Researcher: The target's only cysteine lies in a glycine-rich loop at the binding site, alongside strands, helices and another loop. The target is a BolA protein from Chytriomycetaceae, or possibly one domain of it: MFQAARTLALRSTPLRRFSAAAAAATGLTQGEERIYKLLQSSLAPAKLNVKDVSGGCGAMYAVEVASVKFKGQSLVKQHRMVVAAIEEEIKSAHGVQIKTEVAEN

The starting binder is a nanobody: EVQLVESGGGLVQTGDSLRLSCAASGSLDGLNYMAWFRQAPGKQRELVARVLYDGRTEYADFAKVRFTISRDTAKQTVYLQMSSLRPEDTAVYYCAVVIYHIVYWGQGTQVTVSS

Structure prediction before any mutation:
Amino acid sequence: MFQAARTLALRSTPLRRFSAAAAAATGLTQGEERIYKLLQSSLAPAKLNVKDVSGGCGAMYAVEVASVKFKGQSLVKQHRMVVAAIEEEIKSAHGVQIKTEVAEN
Amino acid sequence: EVQLVESGGGLVQTGDSLRLSCAASGSLDGLNYMAWFRQAPGKQRELVARVLYDGRTEYADFAKVRFTISRDTAKQTVYLQMSSLRPEDTAVYYCAVVIYHIVYWGQGTQVTVSS
Repeated sequence: MFQAARTLALRSTPLRRFSAAAAAATGLTQGEERIYKLLQSSLAPAKLNVKDVSGGCGAMYAVEVASVKFKGQSLVKQHRMVVAAIEEEIKSAHGVQIKTEVAEN
Repeated sequence: EVQLVESGGGLVQTGDSLRLSCAASGSLDGLNYMAWFRQAPGKQRELVARVLYDGRTEYADFAKVRFTISRDTAKQTVYLQMSSLRPEDTAVYYCAVVIYHIVYWGQGTQVTVSS
């Protein structure tokens, strides 16, 4: 993270090419990327898609996820597993549109 | 589960006002917010306005001056009062209710604003 801070050269200046544009090279907003990483680490998904569907304000995300961890779980439980995985990123004012699929081995 | 019934859309002239209604059936325990979204032809669905569980309201920049969201808690109904309508407001307007972070959508209601 490169911020205009008052401490001595918080980070080496020769690495100035690290920017929001470089982070966006994945094609995701920062909110989308954080949610993606949480789902990736928690659910080991075979397929994963995360998209802000509120016009960019982060109020609503659409999540599509396929995981072997959903095997034997009801649809309600699968959706609850998704919400639990991203709880740190979603606040009381956030919504998630969830589509889950049991991944095959 | 929660079911949503939208009404109030239609064809109006530039400068007209229109009030959209969305009645929710079922329990709203765990409500995060109720909201209106819209989707114009060829564009992504976008938030217009929302009313949070605690009554606070939030608006998209394009809606701040001309639109008012409100909620009748007893009727479990959210309204969008739209004033000074313009052709660029033409869209399908969707009601959304978010409970325990899960979204429930209405079927959408068409608003068309002619010159």

Where does it sit?

Modeller: Its CDR3 lies against target Val96, CDR1 and CDR2 meet the loop around target Ala93, and the framework covers target Ser54 and Met60. Numbering is sequential along each chain, not an antibody scheme. All structures and binding effects here are predictions and may be mistaken. Each variant is compared with the baseline, the best design so far.

Researcher: In CDR3, Tyr100 has no steady contact, while His101 touches target Val83, Ile90 and Ser92 and hydrogen-bonds to the backbone of Lys91, His94 and Val96. Would a Tyr100→Gln + His101→Arg variant lose grip?

Modeller: Yes, its predicted grip loosens, so the baseline stays. No reliable pose emerges, and neither mutation can be blamed individually.

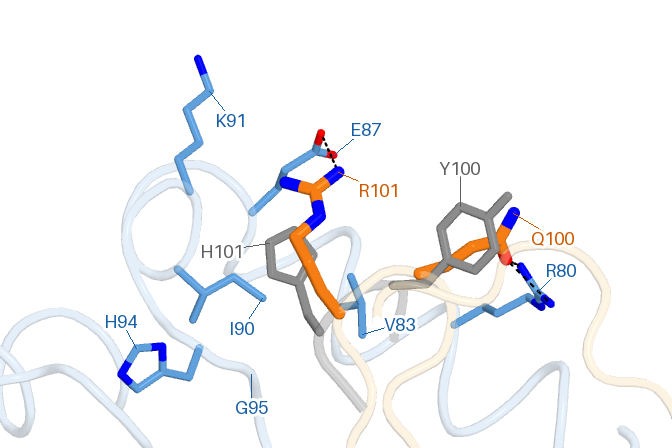
Tyr100→Gln + His101→Arg near target Val83, Ile90 and Lys91, with old side chains gray, new ones orange and target residues blue. In every panel, a dashed line is a polar contact in that particular model; the text follows the consensus of the predictions, so the two can differ.

Researcher: Tyr33 in CDR1 touches target Ala93 and bonds to the Ala59 backbone; Val103 in CDR3 touches target Met60 and Gln97. Tyr33→Trp + Val103→Ser would impair recognition. True?

Modeller: Not true; recognition is predicted to improve, and this becomes the baseline. Trp33 spans target Met60 and Ala93, bonding to the latter's backbone. Ser103 keeps Met60 and gains hydrogen bonds to the target's Val96 backbone, while the framework gains backbone bonds to target Ser54 and Gly55. A broader ring and closer strand pairing may both help.

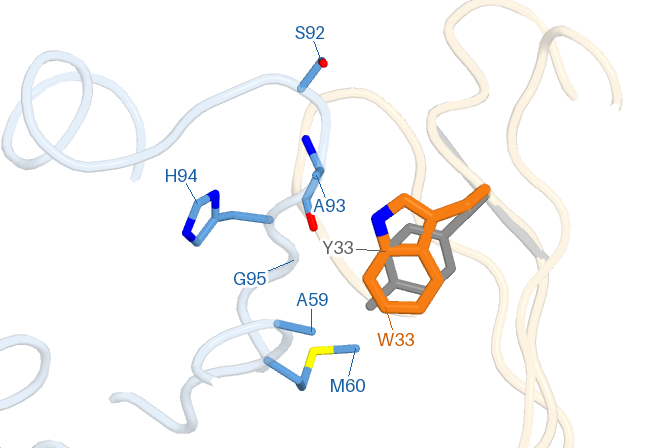
Tyr33→Trp near target Met60 and Ala93, with the old binder laid onto the new pose.

Researcher: Leu52 in CDR2 now has no steady contact, and His101 keeps its original partners. Predict the outcome of Leu52→Phe + His101→Arg on complex formation.

Modeller: It is predicted to be strongly favoured, giving a new baseline. The pose shifts. Phe52 rests on target Ala93, Arg101 lies along target Ile90 and Lys91 and bonds to the Ile90 backbone, and Trp33 now bonds to the target backbone at Ser92 and His94. Arginine's earlier setback may therefore reflect its surroundings.

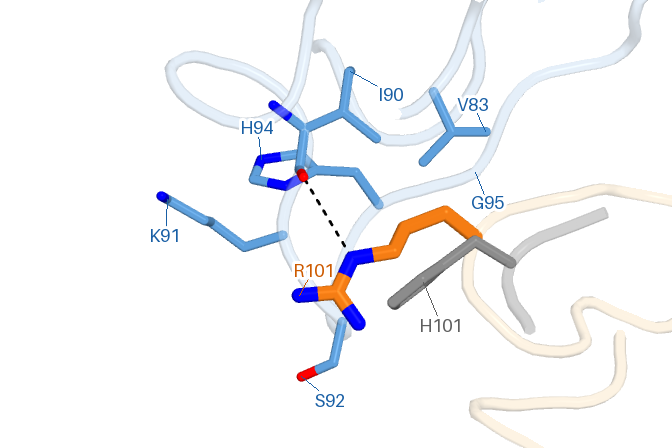
His101→Arg near target Ile90 and Lys91.

Researcher: Thr57 in CDR2 has no steady partner; Arg101 holds target Ile90, Lys91 and Val96. How's binding affected by Thr57→Leu + Arg101→Tyr?

Modeller: Very negatively, in the prediction. Leu57 finds no partner. Tyr101 packs against target Val83, Ile90 and Lys91 but lacks the Ile90 hydrogen bond. Trp33 loses its bond to target His94, and framework contacts with target Lys51 and Val53 go. A rigid ring may be a poor substitute for a flexible donor.

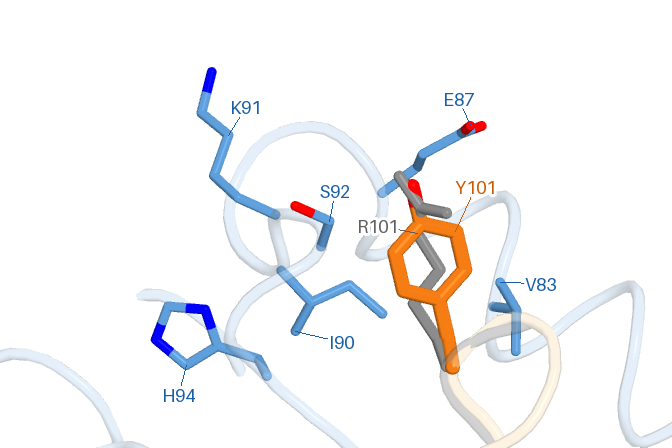
Arg101→Tyr near target Val83, Ile90 and Lys91.

Researcher: Phe52 touches target Ala93, and Tyr100 nothing steadily. Suppose Phe52→Leu + Tyr100→Gln were introduced. What would happen to binding?

Modeller: Probably little change, so the baseline stays. Neither new residue makes steady contact. Phe52's contact looks dispensable, which points to Arg101 for the earlier gain, unless Gln100 is masking a loss.

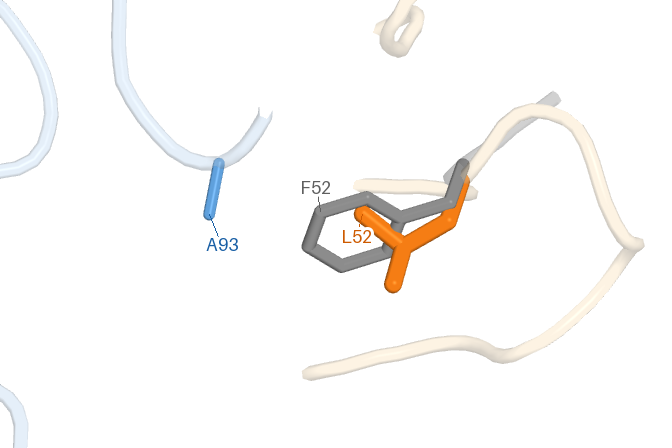
Phe52→Leu near target Ala93.

Researcher: Again Phe52 leaves from target Ala93's side, now with Gly55 of CDR2, which has no steady contact. Is Phe52→Thr + Gly55→Thr expected to keep, gain or lose binding?

Modeller: It is expected to lose a great deal. Neither threonine engages the target, and binder Gln44 and Arg45 lose target Lys51, Val53 and Gln97. Since leucine is tolerated at 52, a branched residue at either position may distort CDR2, especially where glycine could be allowing a tight turn.

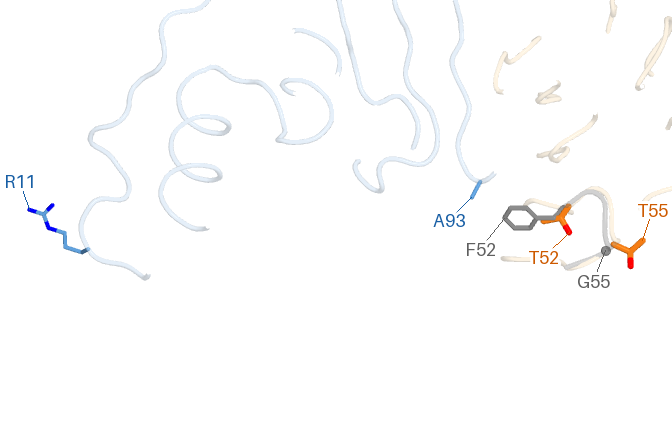
Phe52→Thr + Gly55→Thr, with target Arg11 and Ala93.

Researcher: Trp33 covers target Ala59, Met60, Ala93 and His94. Ser103 touches target Met60 and bonds to the Val96 and Gln97 backbone. Would Trp33→Tyr + Ser103→Val lose grip?

Modeller: Yes, the predicted grip loosens sharply, with no dependable pose. This undoes the earlier pair, removing both the large ring and the serine hydroxyl, on which the shifted pose may rely.

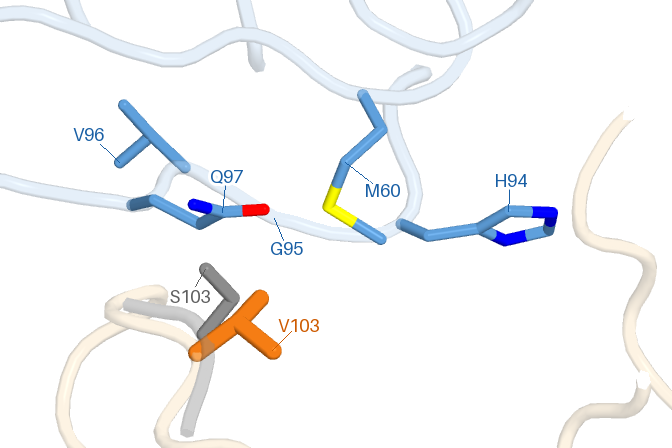
Ser103→Val near target Met60, Val96 and Gln97.

Researcher: Trp33 bonds to the target backbone at Ser92 and His94, and Arg101 at Ile90. Trp33→Ile + Arg101→Gln would impair recognition. True?

Modeller: True, predicted recognition is severely impaired, and the placement is uncertain. Isoleucine's side chain cannot donate a hydrogen bond, and glutamine is shorter than arginine and uncharged. Either could weaken the hold on this loop.

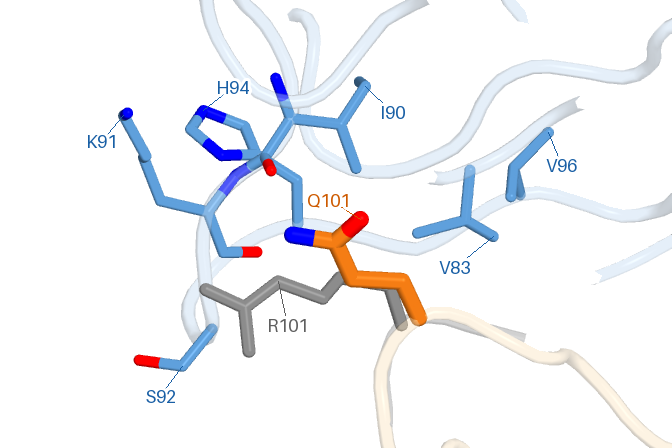
Arg101→Gln near target Ile90 and Lys91, with the variant laid onto the baseline's pose.

Researcher: In CDR3, Val98 sits against target Gly95 and Ile102 against target Val83. What do you predict for complex formation with Val98→Leu + Ile102→Val?

Modeller: It is predicted to be strongly disfavoured, without a trustworthy pose. These look like mild changes, but leucine may crowd the target's glycine, and valine may fall short of the target helix.

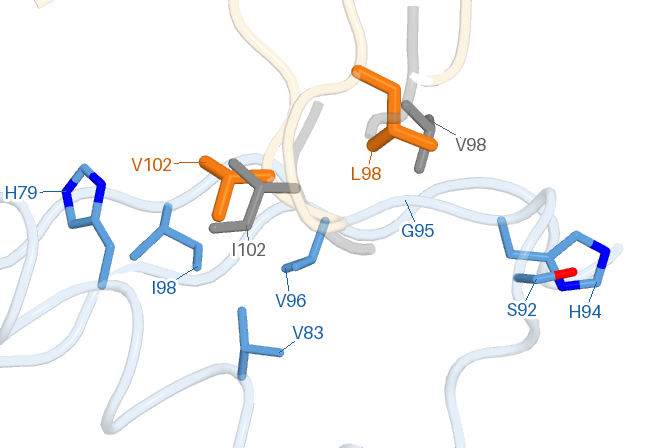
Val98→Leu + Ile102→Val near target Val83 and Gly95.

Researcher: Trp33 and Ser103 share target Met60, and Ser103 bonds to the neighbouring strand. How's binding affected by Trp33→Tyr + Ser103→Thr?

Modeller: The predicted effect is strongly negative, and no pose is convincing. Keeping a hydroxyl at 103 is not enough, so the smaller ring at 33 or threonine's extra methyl may be responsible.

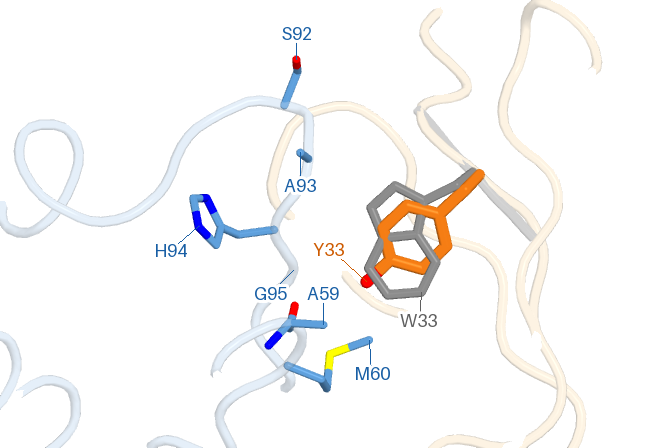
Trp33→Tyr near target Met60 and Ala93, with the variant laid onto the baseline's pose.

Researcher: Thr57 lacks a steady contact, while Arg101 lies along target Ile90 and Lys91. Suppose we had Thr57→Val + Arg101→Leu. What would happen?

Modeller: Binding would probably weaken. Val57 stays unengaged. Leu101 packs on target Val83, Ile90 and Lys91 and keeps the backbone pairing with Val96, but like tyrosine it misses the Ile90 hydrogen bond. Hydrophobic packing alone seems insufficient, though position 57 also changes both times.

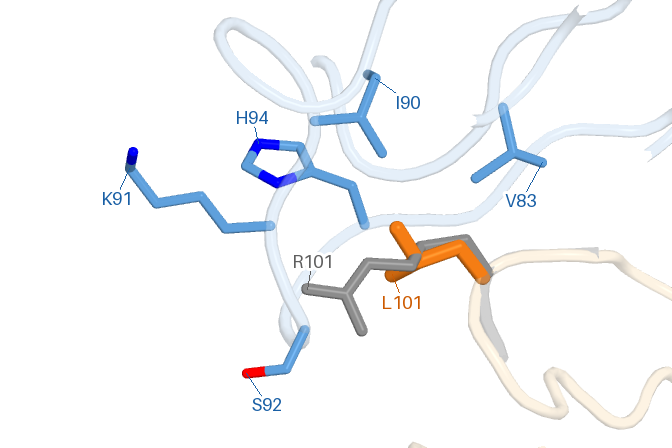
Arg101→Leu near target Val83, Ile90 and Lys91.

Researcher: Val98 touches target Gly95, and Tyr100 has no steady partner. Should Val98→Ile + Tyr100→His keep, gain or lose binding?

Modeller: It is predicted to lose binding. Ile98 reaches target Met60 as well as Gly95, and His100 grazes target Val83. The added contacts don't explain the loss, although both larger residues tried at 98 fit the idea of limited room.

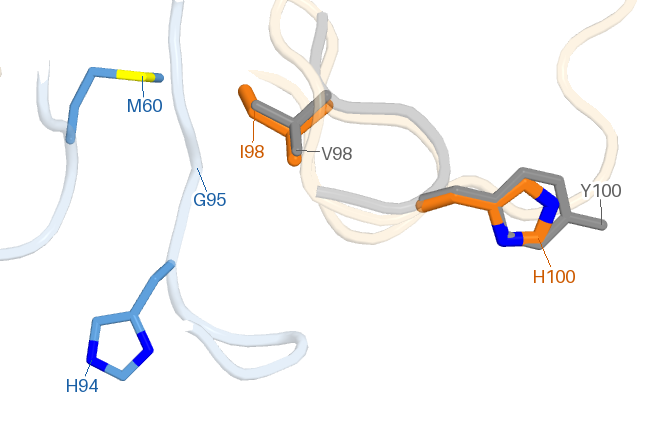
Val98→Ile + Tyr100→His near target Met60 and Gly95.

Researcher: Trp33 bridges target Met60 and Ala93, whereas Thr57 holds nothing steadily. Would Trp33→Tyr + Thr57→Leu lose grip?

Modeller: Yes, the modelled grip is much looser and the pose unresolved. With Ser103 intact, suspicion falls on losing tryptophan, though Leu57 also appears in an earlier weak variant.

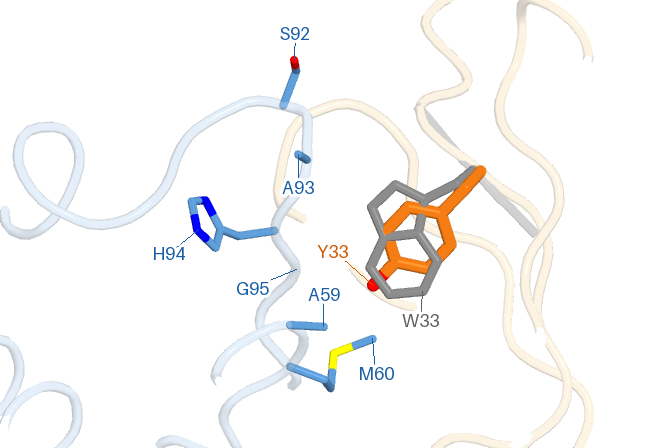
Trp33→Tyr near target Ala59, Met60 and Ala93, with the variant laid onto the baseline's pose.

Researcher: Trp33 and Arg101 both bond to the target loop running from Ile90 to His94. Trp33→Tyr + Arg101→Tyr would impair recognition. True?

Modeller: True, and the predicted loss is large. Tyr101 alongside Trp33 still gave a defined pose, but this variant does not, suggesting that tryptophan helps seat the binder.

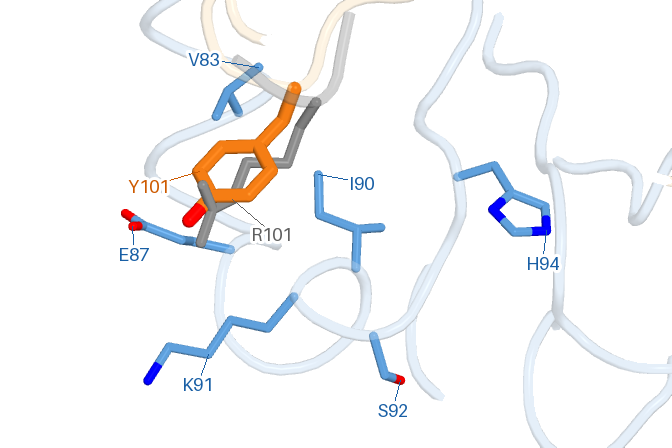
Arg101→Tyr near target Glu87, Ile90 and Lys91.

Researcher: In CDR1, Asn32 touches target Ser92, whose backbone also bonds to Trp33. Predict the effect of Asn32→Gln + Trp33→Tyr on complex formation.

Modeller: It is predicted to be heavily disfavoured, with no settled pose. Every return to Tyr33 has fared this way, so the outcome says little about Gln32.

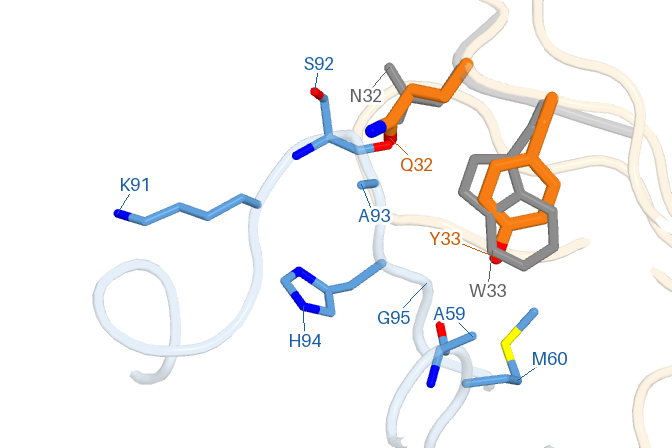
Asn32→Gln + Trp33→Tyr near target Ser92 and Ala93, with the variant laid onto the baseline's pose.

Researcher: Neither Tyr59 in CDR2 nor Tyr100 in CDR3 has a steady target contact. How's binding affected by Tyr59→Asn + Tyr100→Gln?

Modeller: Positively, by prediction, and this becomes the baseline. Neither new residue has a steady contact either, so the contacts don't explain the gain. Gln100 has now accompanied a loss, a tie and a gain, and cannot take the credit alone.

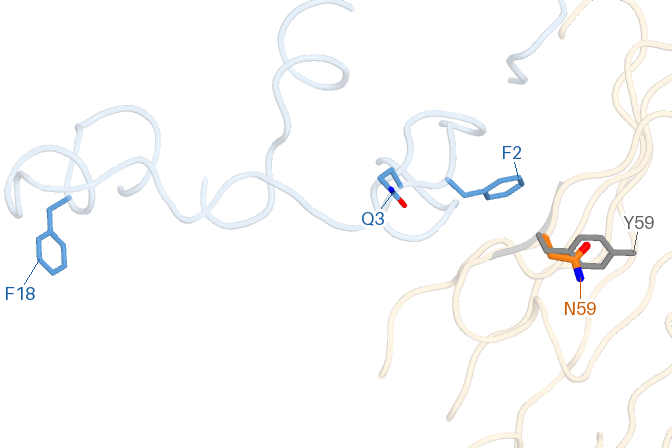
Tyr59→Asn, with target Phe2, Gln3 and Phe18.

Researcher: Arg50 in CDR2 bonds to the target's Ala93 backbone, and Ile102 touches target Val83. Suppose Arg50→His + Ile102→Tyr were introduced. What follows?

Modeller: Binding would probably weaken greatly, and no credible pose appears. Histidine may be too short for that bond, or tyrosine too bulky against the target helix.

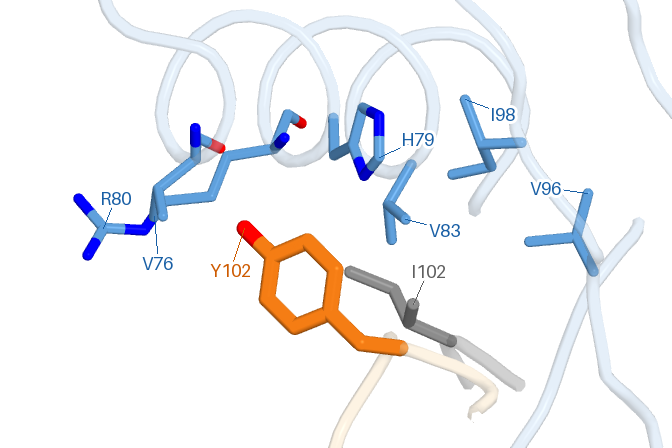
Ile102→Tyr near target His79 and Val83, with the variant laid onto the baseline's pose.

Researcher: Asn32 rests on target Ser92, and Ser103 bonds to the backbone of target Val96 and Gln97. Is Asn32→Gly + Ser103→Asn expected to keep, gain or lose binding?

Modeller: A large loss is expected, again without a reliable pose. Glycine may loosen CDR1, or asparagine may not fit where serine meets the strand.

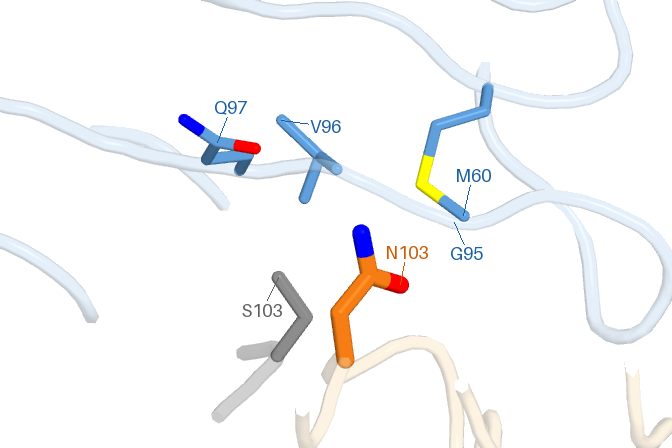
Ser103→Asn near target Met60, Val96 and Gln97.

Researcher: Which design comes out best overall?

Modeller: The one carrying Tyr33→Trp + Leu52→Phe + Tyr59→Asn + Tyr100→Gln + His101→Arg + Val103→Ser. It is predicted to bind far better than the start, with a confidently modelled interface: EVQLVESGGGLVQTGDSLRLSCAASGSLDGLNWMAWFRQAPGKQRELVARVFYDGRTENADFAKVRFTISRDTAKQTVYLQMSSLRPEDTAVYYCAVVIQRISYWGQGTQVTVSS

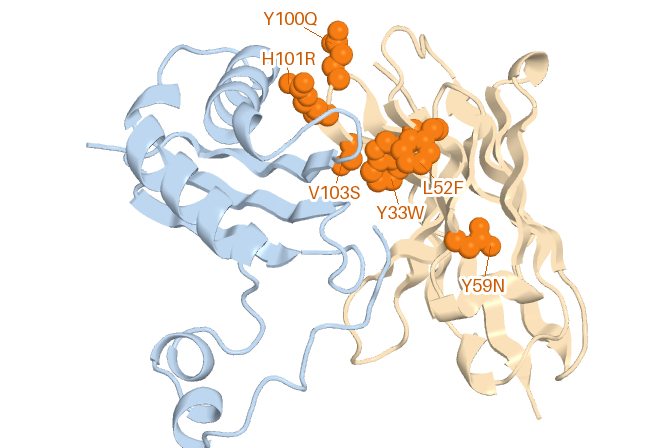
The whole final complex, with the target pale blue, the binder pale orange and side chains differing from the start as orange spheres.

Researcher: What does this target want from a binder?

Modeller: The predictions favour hydrogen bonds to its backbone, supported by close packing. On the binder, that means tryptophan at 33 to span target Met60 and the Ser92–His94 loop, a long donor like arginine at 101 to reach target Ile90, and a small serine at 103 beside target Val96 and Gln97. They favour keeping Val98 against target Gly95, Ile102 against target Val83 and Arg50 bonded to target Ala93, along with the framework contacts around target Ser54. Binder position 52 appears to accept leucine or phenylalanine, and 59 and 100 accept polar amides.

Because the mutations come in pairs, these preferences are inferences. The predictions argue against shrinking Trp33, replacing Arg101 with a residue that only packs, enlarging Val98 or Ser103, resizing Ile102, and putting threonines at both 52 and 55.